Substitutions in a minibinder against a heme-binding protein

The target is a heme-binding protein from Pseudomonadota.

Target sequence: MAERLGLTEARKVVDAMLAAAAERGLVMAAAVVDAGGDLIHLSRMDGGSALNARMSHNKAYTAVKWRRDTKVLKERLFDMGLGEERRDIAWFGDPMYTPVWGGILLKSAAGEVLGALGESGGTPEQDQEIGRVGARVFAEL

Starting binder sequence: SELAESYYALKEEYIRESEEYDPEGENASEVRFDLQLKVFVEMRERGIIRNPDDGNVFFELMMAEA

Structure prediction before any mutation:
């Protein structure tokens, strides 16, 4: 029953995601941001790129700012003709916005958005799967 | 400003024309989001949103309703 999201919780979420990535032979970075989109914690596996780290932070940031998982955001933008050109998100004026699968809201039991997680290093489907592991771990805290 | 006035006018028009939107509905937030994206596309097509600075103003207007 998670009612707060601080460093302790963020570390547990990130560690679970990176452990799940390692089990699958993936090399990833993962991050957690607070409700304002500010970074709480980020870890990068050995061999992970700086781009993985930046993407993991940006996905979490985007989920919070747009108030929805990045998979959902991408689907909605695509449905409106705003996702096919890759450049459409840039029209909203924040270079951190990254509507790529793997950003997932972290909510309290009552449904309040406390922050979000993000991770990068696999395919979109793998990133989303690893993100779901983190979200389940958070929900059980 | 012209951007804010256009946003509210188009949003009101799109809400009036939408049979899906119910402000008391469980999906109100997502239906509103879809309508807001339609407004964005229209304003870009009309040349009201010309660059990312205009887009950031639009984003702030869009999020102020939540």

Every structure and binding outcome described here is predicted by computation rather than measured.

The first mutant carries Asn51→Asp, and its predicted affinity is essentially unchanged. This binder loop residue only grazes target Trp91, whether as an amide or an acid, which may be why the added charge matters little. The starting binder remains the best design so far.

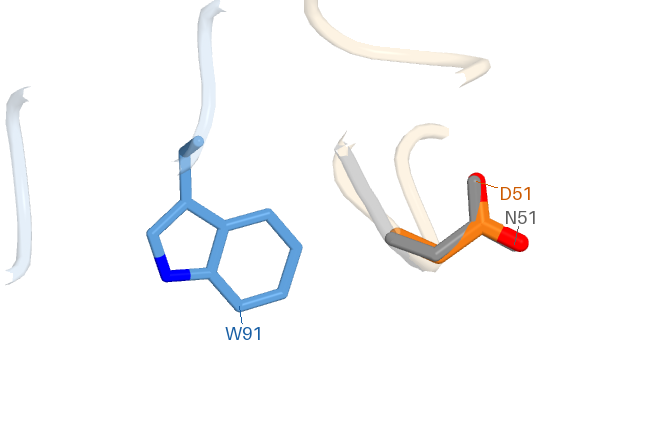
Binder Asn51→Asp beside target Trp91, with the old side chain in gray, the new one in orange and the target in blue. Each close-up shows one of several predicted models, with close polar atoms joined by dashes; only those that persist from model to model count as bonds in the text.

With Leu37→Trp, predicted affinity falls sharply. The leucine, in the binder's second helix, rests against target Arg76, Leu77 and Met80. The mutant cannot be placed reliably on the target, so its contacts are unknown, but an indole ring is probably too bulky for a space that suits leucine. Leu37 stays.

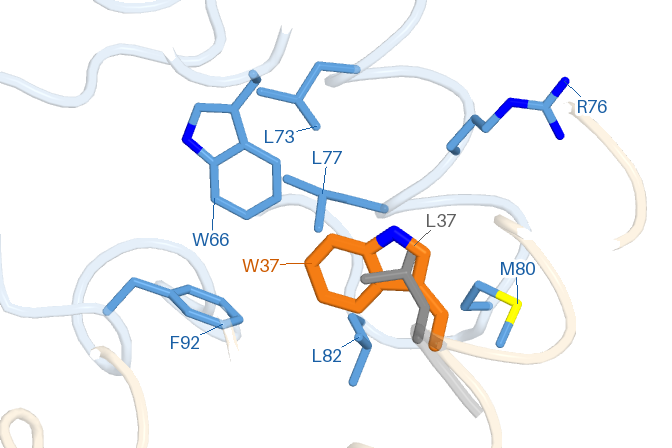
Binder Leu37→Trp among target residues including Arg76, Leu77 and Met80.

The Phe58→Met mutant is predicted to bind worse. From the binder's third helix, Phe58 meets target Phe92, whereas methionine yields no dependable model of the complex. Both side chains are hydrophobic, so the result suggests that a flat, rigid ring suits this aromatic neighbor better than a flexible chain. Phenylalanine is kept.

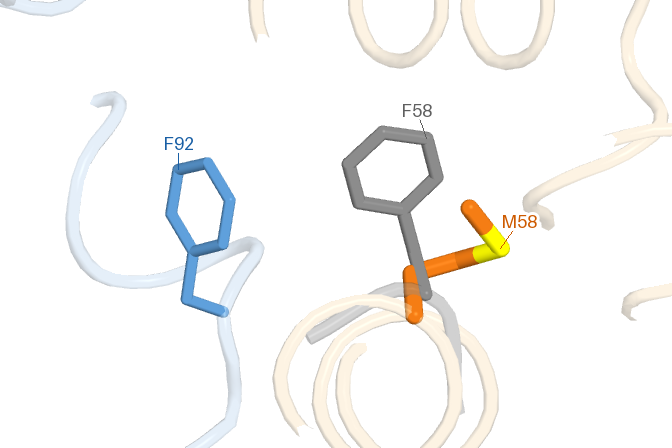
Binder Phe58→Met next to target Phe92.

Predicted affinity falls with Asn56→Leu, also in the third helix. The asparagine lies at the edge of the interface, brushing target Trp91, Phe92 and Gly93, and with leucine the binder's placement becomes uncertain. This rim position may prefer a polar side chain that interacts well with water. The substitution is dropped.

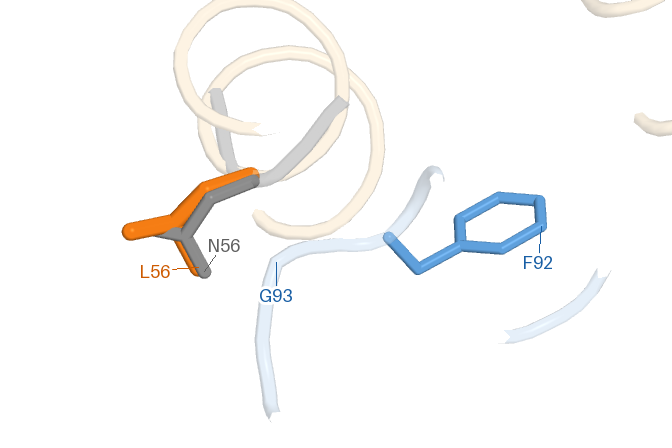
Binder Asn56→Leu with target Phe92 and Gly93.

Ala66→Gln changes the binder's C-terminal residue, and predicted affinity rises sharply. Alanine simply leans on target Arg67. Glutamine keeps that contact and adds a backbone hydrogen bond to Arg67 and a hydrogen bond to target Arg68. Binder Met63 stops packing against Arg67, but the new polar interactions appear to outweigh the loss, as an amide is a good acceptor for arginine's hydrogen bond donors. This mutant becomes the best design so far, and Gln66 is carried forward.

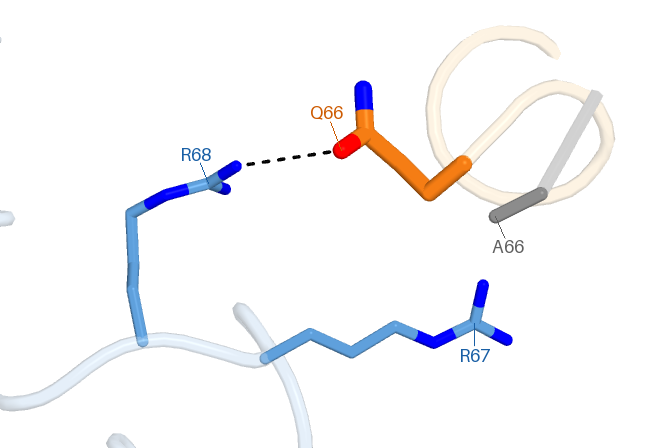
Binder Ala66→Gln with target Arg67 and Arg68.

On that background, Arg50→Tyr is predicted to bind much worse. Either side chain at this binder loop position makes only glancing contact with target Trp91, and binder Met63 even regains its packing against target Arg67. The contacts do not explain the drop. Arg50 is retained.

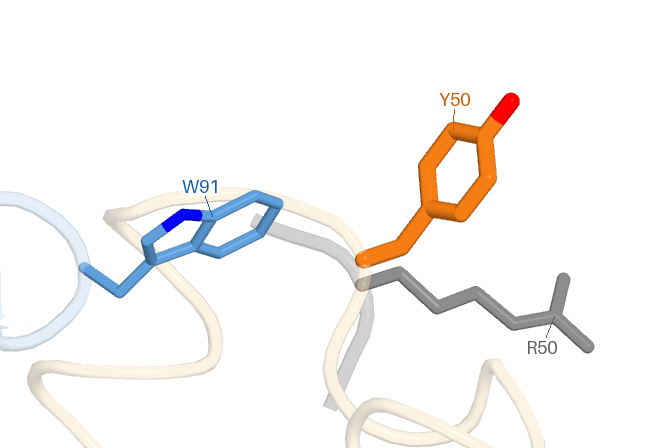
Binder Arg50→Tyr near target Trp91.

Arg50→Trp puts a larger ring at the same position, and predicted affinity falls steeply. Arginine's light contact with target Trp91 gives way to a complex too uncertain to interpret. Since both aromatic replacements fare badly, the loop may depend on a charged, flexible residue here for reasons beyond direct contact. It keeps its arginine.

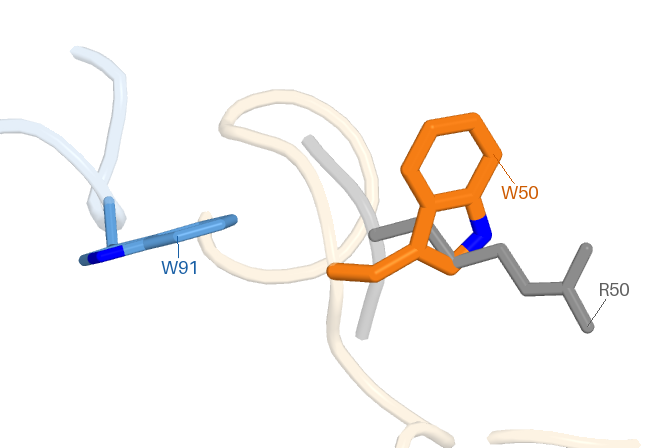
Binder Arg50→Trp near target Trp91.

The Phe40→Asn mutant is predicted to bind far worse. In the second helix, Phe40 nestles against target Leu82, Trp91 and Phe92, a hydrophobic and largely aromatic patch. No clear binding arrangement emerges with asparagine, which is probably too short and too polar to cover that surface. Phe40 remains.

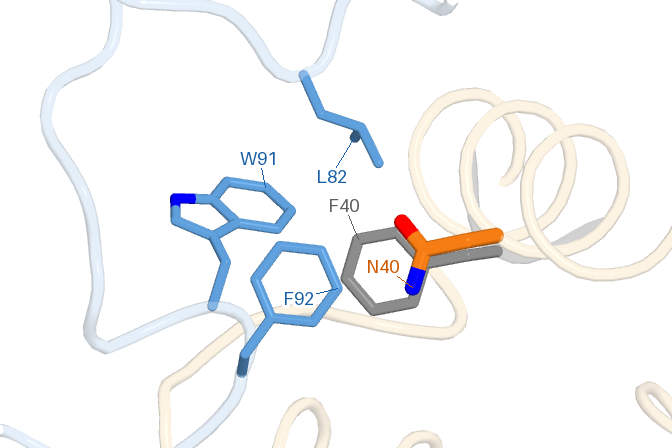
Binder Phe40→Asn with target Leu82, Trp91 and Phe92.

With Ile49→Met, in the loop between the second and third helices, predicted affinity falls a long way. Isoleucine sits firmly against target Trp91, while methionine only skims it, and binder Leu37 also loses a contact with target Leu82. The stiffer, branched isoleucine may hold both the loop and the neighboring helix in position, and it is kept.

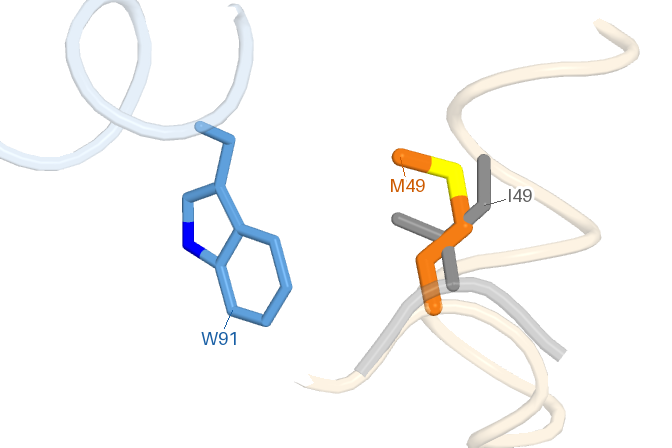
Binder Ile49→Met beside target Trp91.

Met62→His brings a large fall in predicted affinity. The methionine extends from the third helix onto target Trp66, and the histidine mutant has no trustworthy placement. A pliable, nonpolar chain likely fits against the indole better than a polar imidazole does. Met62 stays.

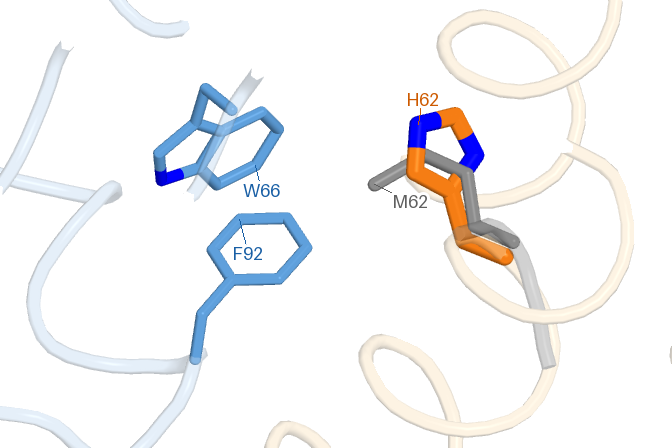
Binder Met62→His with target Trp66 and Phe92.

The triple mutant Val41→Trp/Ile49→Met/Phe59→Arg is predicted to bind much worse. Beforehand, binder Val41 contacts target Leu82, binder Ile49 contacts target Trp91, and binder Phe59 lies among target Lys65, Trp66, Phe92 and Tyr97. The mutant's contacts cannot be read with confidence. Ile49→Met is already very costly alone, so the effects of extra bulk at position 41 and positive charge at position 59 cannot be separated out. None of the three is adopted.

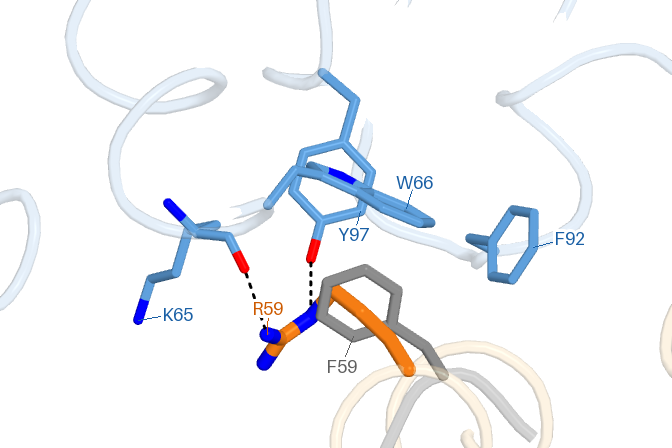
Binder Phe59→Arg with target Lys65, Trp66, Phe92 and Tyr97.

Predicted affinity rises with Asn56→Lys. The asparagine lightly touches target Trp91 and Phe92, and lysine does the same while also brushing target Gly93. So small a change in contacts hardly explains the gain. Taken with the leucine result, it suggests that this rim position favors a side chain with a polar or charged tip. The mutant, carrying Lys56 and Gln66, is now the best design so far.

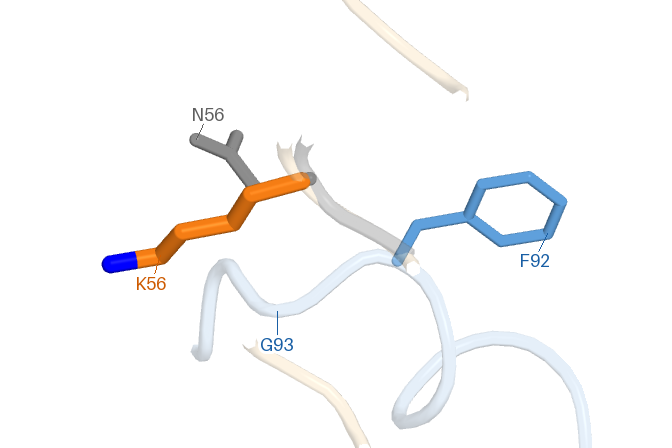
Binder Asn56→Lys with target Phe92 and Gly93.

For Phe33→Arg/Phe40→Gln/Asn51→Val, predicted affinity falls sharply. Binder Phe33, in the second helix, is normally surrounded by target Trp66, Arg68, Leu73 and Arg76. Binder Phe40 covers the patch around target Trp91, which binder Asn51 only grazes. The mutant gives no reliable complex. An arginine could be repelled by the target's arginines, and glutamine at position 40 echoes the unfavorable asparagine there, but no single substitution can be blamed. All three are set aside.

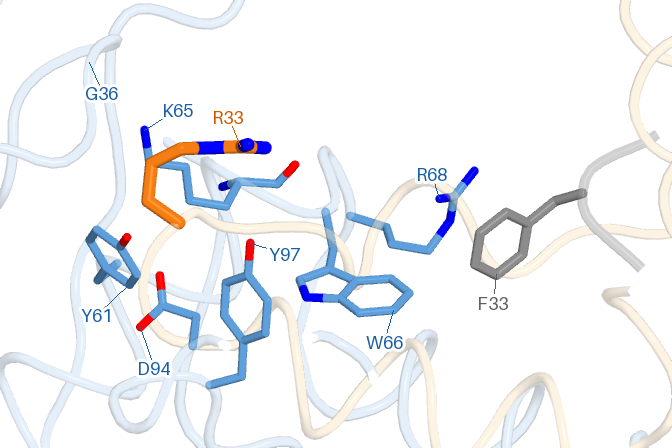
Binder Phe33→Arg, overlaid on the earlier design's pose, with target residues including Lys65, Trp66, Arg68 and Tyr97.

The Arg32→Leu/Asp34→Pro/Ile48→Val mutant is predicted to bind better. Binder positions 32, in the second helix, and 48, in the following loop, make no lasting contact with the target before or after. Binder Asp34, also in the second helix, forms a salt bridge with target Arg76 and lies against target Met80, whereas proline only skims Met80. Elsewhere, binder Lys38 loses its contact with Met80, and binder Glu30 recovers a salt bridge to Arg76 that it also makes in the starting design.

Proline often bends or disrupts a helix, so a local adjustment might help Glu30 pair with the arginine. The gain could equally come from effects of the other two substitutions on the binder's fold. All three are carried forward into the best design so far.

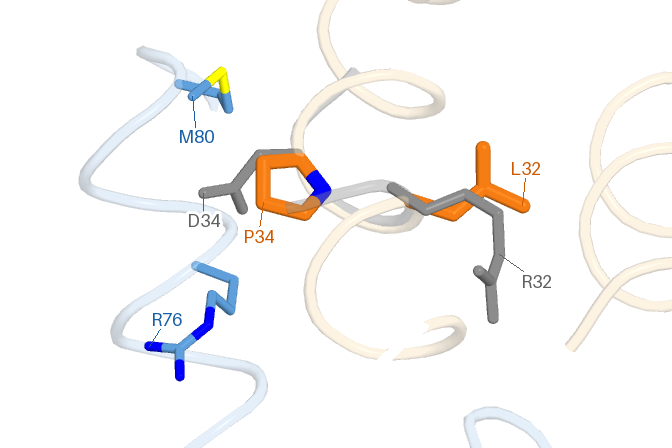
Binder Asp34→Pro and Arg32→Leu with target Arg76 and Met80.

Phe59→His, in the third helix, leaves predicted affinity about the same. Histidine preserves the packing against target Lys65, Trp66 and Tyr97, and adds hydrogen bonds to Tyr97 and the backbone of Lys65. Binder Ser29 also gains a hydrogen bond to target Arg68. However, neither binder residue 59 nor binder Phe58 now packs against target Phe92. The polar gains seem to offset the hydrophobic losses, and Phe59 is kept.

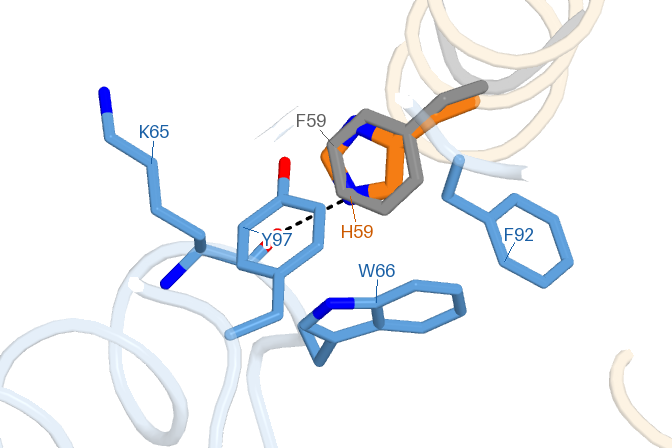
Binder Phe59→His with target Lys65, Trp66, Phe92 and Tyr97.

With Glu30→Ile/Phe33→Asp/Met63→Leu, the binder is predicted to bind far worse. The substitutions remove the carboxylate that pairs with target Arg68 and Arg76, the ring that sits among those arginines and target Trp66 and Leu73, and the methionine that lies along target Trp66 and Arg67. Where the mutant would sit is unclear. Losing salt bridges and packing together is a plausible cause, though the share of each substitution is unknown, and none is retained.

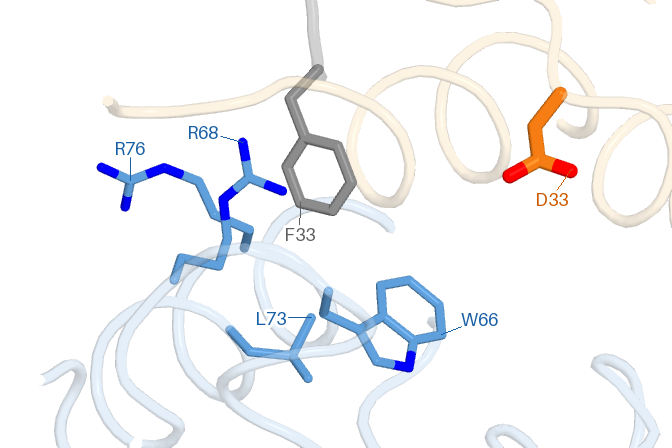
Binder Phe33→Asp, overlaid on the earlier design's pose, with target Trp66, Arg68, Leu73 and Arg76.

The best design overall carries Arg32→Leu/Asp34→Pro/Ile48→Val/Asn56→Lys/Ala66→Gln. It is predicted to bind far better than the starting binder, and its interface is modelled with confidence.

Final binder sequence: SELAESYYALKEEYIRESEEYDPEGENASEVLFPLQLKVFVEMRERGVIRNPDDGKVFFELMMAEQ

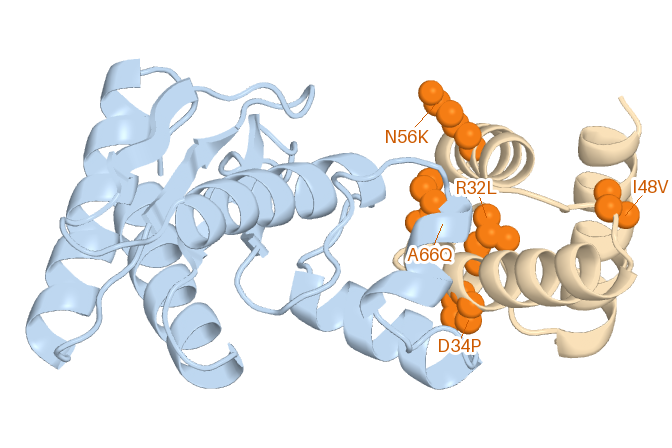
The whole final complex, with the target in pale blue, the binder in pale orange and the side chains that differ from the start as orange spheres.

Against this target, the predictions favor a closely fitted hydrophobic center. On the binder's second helix, that means aromatic rings at position 33, facing target Trp66 and Leu73, and at position 40, facing target Leu82, Trp91 and Phe92, along with the modest aliphatic side chains of Leu37 and Val41. In the loop, branched Ile49 suits target Trp91. On the third helix, Phe58 and Phe59 cover target Phe92, with histidine tolerated at 59, while Met62 and Met63 lie against target Trp66.

Around that center, the predictions favor polar partners for the target's charges: binder Glu30 for target Arg68 and Arg76, binder Arg44 for target Asp88, and binder Gln66, the largest single gain, for target Arg68. They also favor Arg50 and Lys56 at the binder's rim, and Leu32, Pro34 and Val48 as a set. They disfavor a bulky ring at binder position 37, polar replacements at 40 or 62, aromatics at 50, leucine at 56, and even the seemingly mild change to methionine at 49 or 58.